# Side-chain changes in a minibinder against an M1 aminopeptidase C-terminal domain

A site that mixes aromatic and aliphatic side chains with charged ones poses a double problem: a binder must cover the nonpolar surface without stranding the charges beside it. Such a site, formed by helices and loops, was examined here on the peptidase M1 alanyl aminopeptidase C-terminal domain-containing protein from Pseudomonadota. All structures and binding effects described were computed, and none was measured.

Target sequence: MGTPNRIHAVSGGLAANPVNTWSFGVDHFIELAAYLDEKNPILGSRLLQVLSRWYTLAEPQRSQVQQALKALQPKVKSKNVAETLNSLLSI

Starting design, an 88-residue minibinder: HKEEEIKRLKIRQEELKRRMERIIRKMRRRGSVSEEEFRELFREMISLYKALVELKENNPDDEEVKALIMFLDSLIETIAESIIEFMQ

The binder met the target through its helices 2 and 3. Each variant was made from the working design, the best one up to that point, and compared with it.

## Helix 2 and its target partners

The first variant combined two changes in helix 2, E35P and V53S. Binder E35 had rested on target F24, and binder V53 on target Y35 and K39. The modelled interaction became stronger, and this variant became the working design. P35 lay against target N20, T21 and F24, while S53 only grazed the old partners of valine. Binder M45 also reached target L32, and binder I46 reached target Y35. The proline ring may have suited the loop better than a flexible acid, but neither change was tested alone.

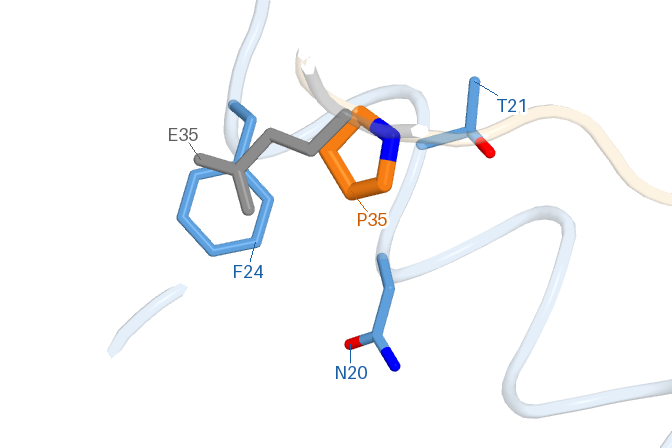
Binder change E35P near target N20, T21 and F24, with the old side chain in gray, the new one in orange and target residues in blue. These views use one predicted model apiece and draw its polar contacts as dashes; the text follows the consensus of the predictions, so the two can differ.

M45F put an aromatic ring in place of the helix 2 methionine that touched target L32. The calculation disfavored it. F45 still met L32, and some contacts appeared elsewhere, but binder I46 lost target Y35. A rigid ring may have fitted less easily here than a flexible chain.

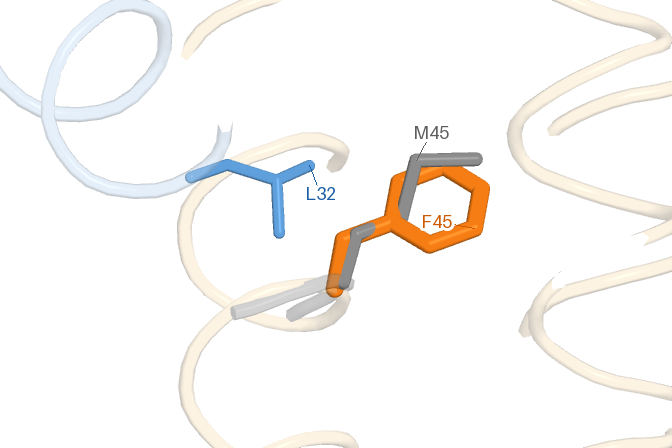
Binder change M45F beside target L32.

## Helix 3 opposite the target's L43–V50 stretch

Binder E77, which lay against target L43, was shortened and neutralized by E77N. The score was essentially unchanged, and the change was not kept. N77 held the same contact, suggesting that it did not depend on a negative charge.

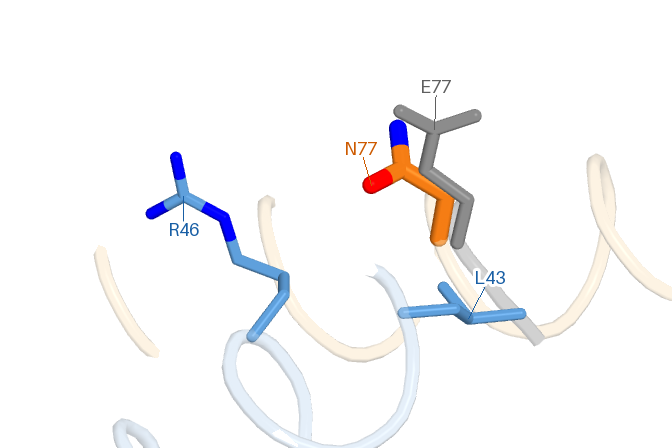
Binder change E77N with target L43 and R46.

Farther along the helix, I84E introduced an acid where isoleucine had touched target R46, Q49 and V50. This variant was superior by the score and was carried forward. E84 formed a salt bridge with R46 and stayed against V50, probably serving both through its charged tip and nonpolar stem. The pose also shifted, bringing binder F38, R39 and I83 against target S23, D27 and F24, respectively, while the salt bridge from binder K50 to target E31 was lost. Some of the gain may therefore have come from the new seating.

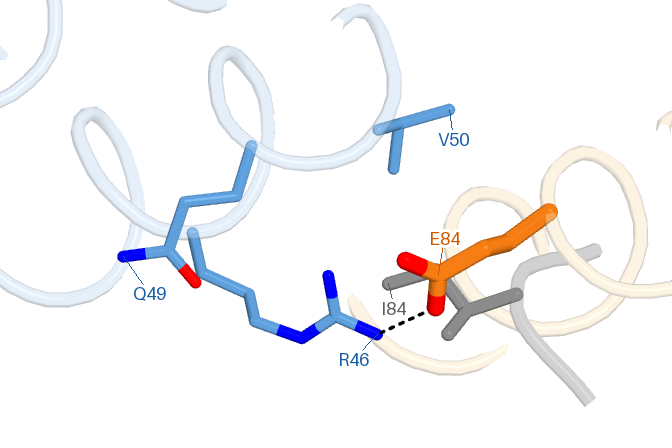
Binder change I84E with target R46, Q49 and V50.

A80I enlarged a helix 3 alanine that sat against target F29 and L47. The modelled interaction became far weaker. I80 touched target R46 and L47 but no longer F29, and the binder moved, separating its F38 from target S23, its R39 from target D27 and its I76 from target L47. The likely cause was a space that admitted a methyl group but not a branched side chain.

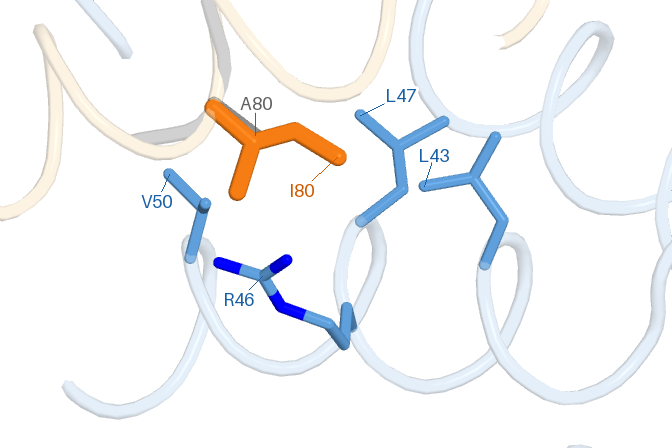
Binder change A80I with target L43, R46, L47 and V50, the old binder laid onto the new pose.

## Helix 2 along the target's S23–Y35 stretch

Binder F42 lay among the rings of target F24, H28 and F29, and the next variant carried F42D. The change was expected to hurt greatly. In a shifted pose, D42 retained H28 and F29, lost F24 and came close to the like charge of target E31. Removing a large nonpolar surface and adding repulsion probably both contributed.

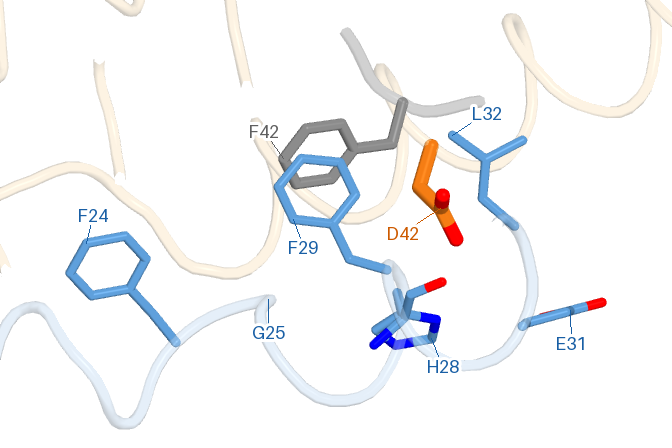
Binder change F42D with target F24, H28, F29 and E31.

One turn earlier, F38I replaced the ring that rested on target loop residues S23 and F24. The result was inferior by the score. I38 made no stable contact with the target, and the salt bridge between binder R39 and target D27 disappeared. Isoleucine apparently lacked the reach to hold the loop.

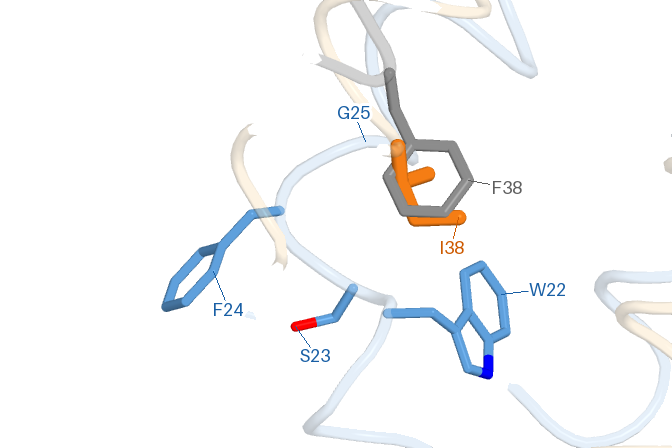
Binder change F38I beside the target loop of W22, S23, F24 and G25.

F42L exchanged the phenylalanine touching target F24, H28 and F29 for a smaller nonpolar residue. The calculation disfavored this variant. L42 kept H28 and F29 but not F24, and binder M45 lost target L32. The penalty was smaller than with aspartate, which suggested that nonpolar character supplied part of what the position needed and the size or shape of the ring supplied the rest.

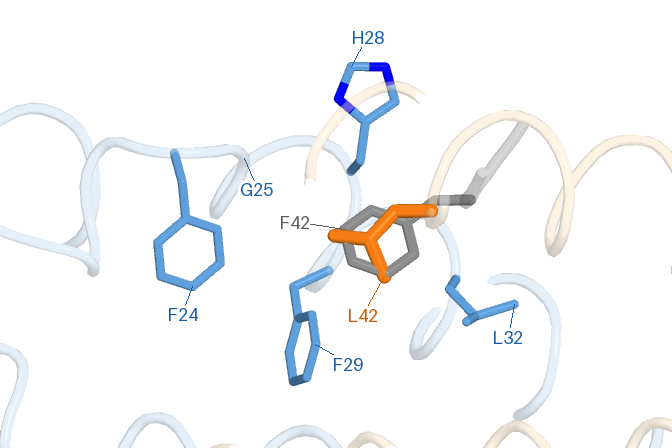
Binder change F42L with target F24, H28, F29 and L32.

With I46W, a bulky indole took the place of the binder isoleucine lying on target E31 and L32. The modelled interaction weakened. W46 kept both partners, added target Y35 and hydrogen-bonded to E31, and binder D73 gained polar contacts with target Y35 and K39. However, the pose moved, and binder R39 lost target G25 and its salt bridge to D27. The local gains seemed to come at the expense of the fit farther along the helix.

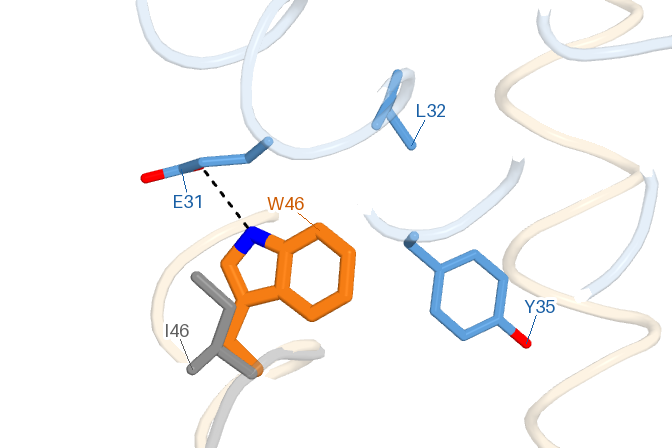
Binder change I46W with target E31, L32 and Y35, the old binder laid onto the new pose.

## Helix 3 and the neighboring face of helix 2

Near the end of helix 3, F86I altered a residue that only brushed target T21. This change was expected to hurt. I86 had no persistent target contact, and binder F38, R39 and A80 lost target S23, G25 and L47, respectively. The faint original contact did not explain the result, although the ring may have supported the binder's own packing.

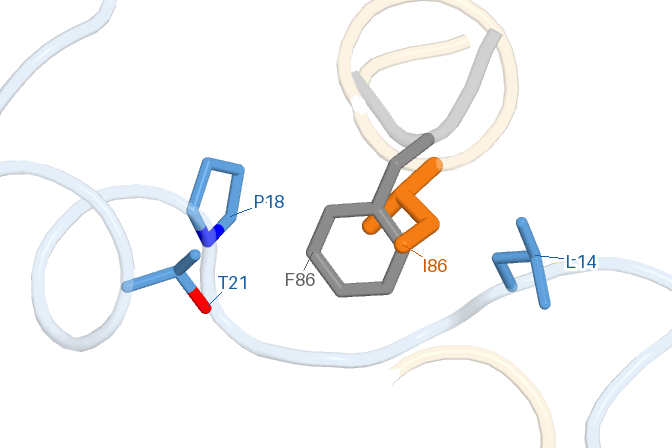
Binder change F86I near target L14, P18 and T21.

The next variant paired R39H with F86L. Binder R39 had lain along target G25, D27 and H28, forming a salt bridge with D27, while binder F86 had grazed target T21. The pair was inferior by the score. H39 touched and hydrogen-bonded to H28 but gave up G25 and D27, and L86 made no steady contact. Loss of the salt bridge was a plausible cause, but removing the ring at 86 had already carried a penalty, so the contributions could not be separated.

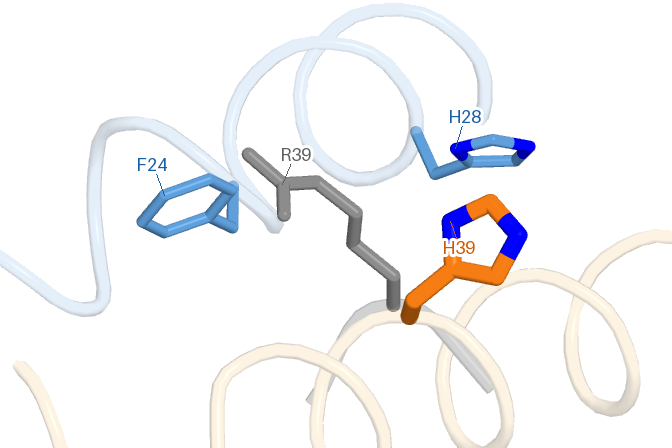
Binder change R39H with target F24 and H28, the old binder laid onto the new pose.

I76V removed one carbon from a helix 3 residue set against target L32, L43 and L47. It was disfavored by the calculation. V76 touched the same leucines, so the contacts alone did not account for the outcome. The smaller side chain may have filled the space between them less completely.

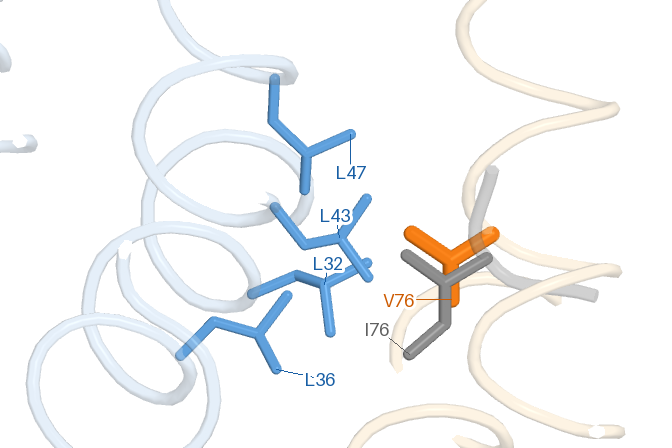
Binder change I76V among target L32, L36, L43 and L47.

Y49F in helix 2 and D73Q in helix 3 were made together. Binder Y49 had lain against target Y35, L36 and K39, and binder D73 had hydrogen-bonded to target N40 and touched L43. The modelled interaction became much weaker. Both new residues retained those contacts, yet the pose shifted, and binder P35 and F38 left target S23. The missing hydroxyl, the lost negative charge near target K39 or the longer glutamine could each have mattered, and none was isolated.

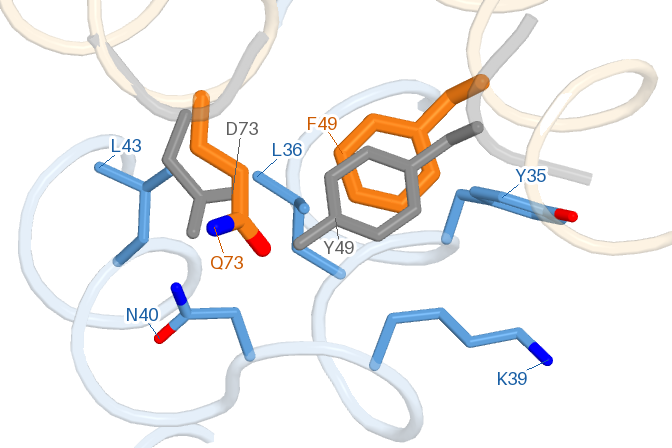
Binder changes Y49F and D73Q with target Y35, L36, K39, N40 and L43.

At the tip of helix 3, M87L replaced a methionine that touched target W22, F24 and V50. The calculation favored this variant, which became the working design. L87 stayed on W22 and F24 and gave up V50. No added contact explained the gain, but a compact, less flexible side chain may have settled more readily against the rings.

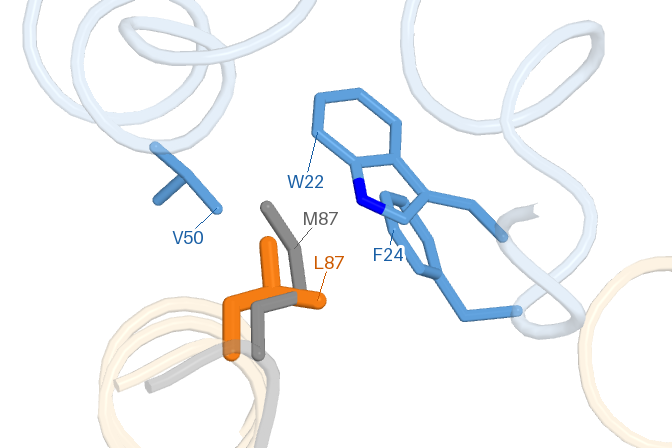
Binder change M87L with target W22, F24 and V50.

Another variant combined F42L with E77L. In the working design, binder F42 rested on target H28 and F29, and binder E77 made only glancing contact with target L43. The combination was expected to hurt. L42 kept both partners and L77 settled against L43, but the pose shifted and binder F38 lost target S23 and F24. The result agreed with the earlier test of F42L and left the separate effect of E77L unknown.

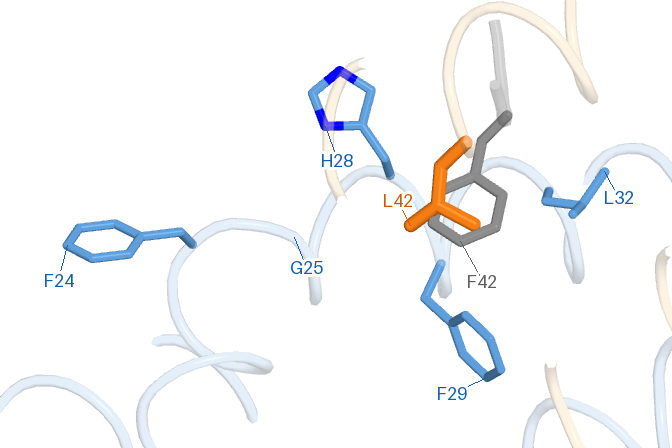
Binder change F42L with target F24, H28, F29 and L32.

M45F was then tested in the current working design, where binder M45 still touched target L32. The variant was inferior by the score. F45 kept that contact, and a salt bridge formed between binder E57 and target K39, but binder A80 lost target F29. In both backgrounds the ring gained no new partner and a contact elsewhere was lost, consistent with a poorer fit than that of methionine.

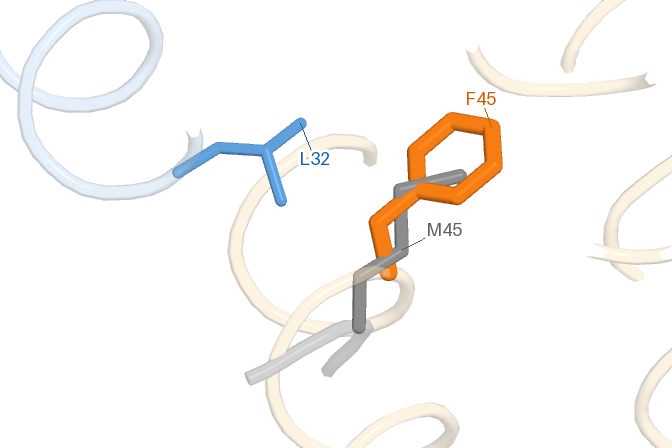
Binder change M45F next to target L32.

## The final design and the requirements of the site

The best design carried E35P, V53S, I84E and M87L. It was far superior to the starting design by the score, and its interface was predicted with confidence.

Final design: HKEEEIKRLKIRQEELKRRMERIIRKMRRRGSVSPEEFRELFREMISLYKALSELKENNPDDEEVKALIMFLDSLIETIAESIEEFLQ

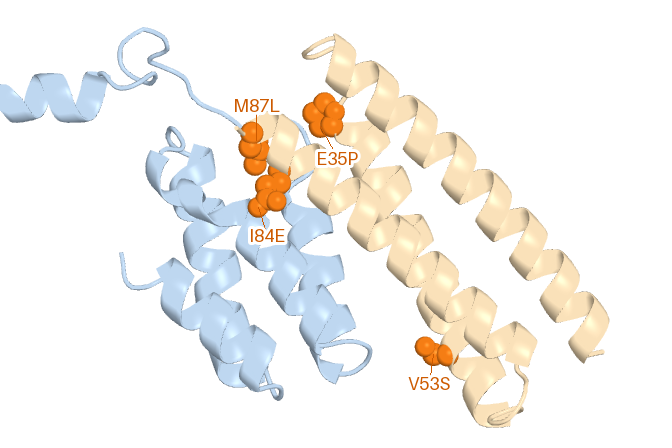
The whole final complex, with the target in pale blue, the binder in pale orange and side chains that differ from the start as orange spheres.

The predictions favored a nonpolar center with closely matched side-chain sizes. On helix 2, this meant phenylalanine at binder 38 against target S23 and F24, phenylalanine at 42 against target H28 and F29, and methionine at 45 and isoleucine at 46 over target L32. On helix 3, it meant isoleucine at binder 76 among the target leucines, alanine at 80 against target F29 and L47, and leucine at 87 against target W22 and F24. Phenylalanine was also preferred at binder 86, despite little direct contact.

Around that center, the predictions favored complementary charges, with binder E84 paired to target R46 and, less certainly, binder R39 to target D27. Binder P35 with S53, and Y49 with D73, were supported only as pairs, while binder 77 tolerated asparagine. The calculations argued most strongly against added bulk at binder 80, an acid at 42 near target E31, and the joint change of Y49 and D73. They also disfavored large rings at binder 45 and 46, and smaller side chains at 38, 42, 76 and 86.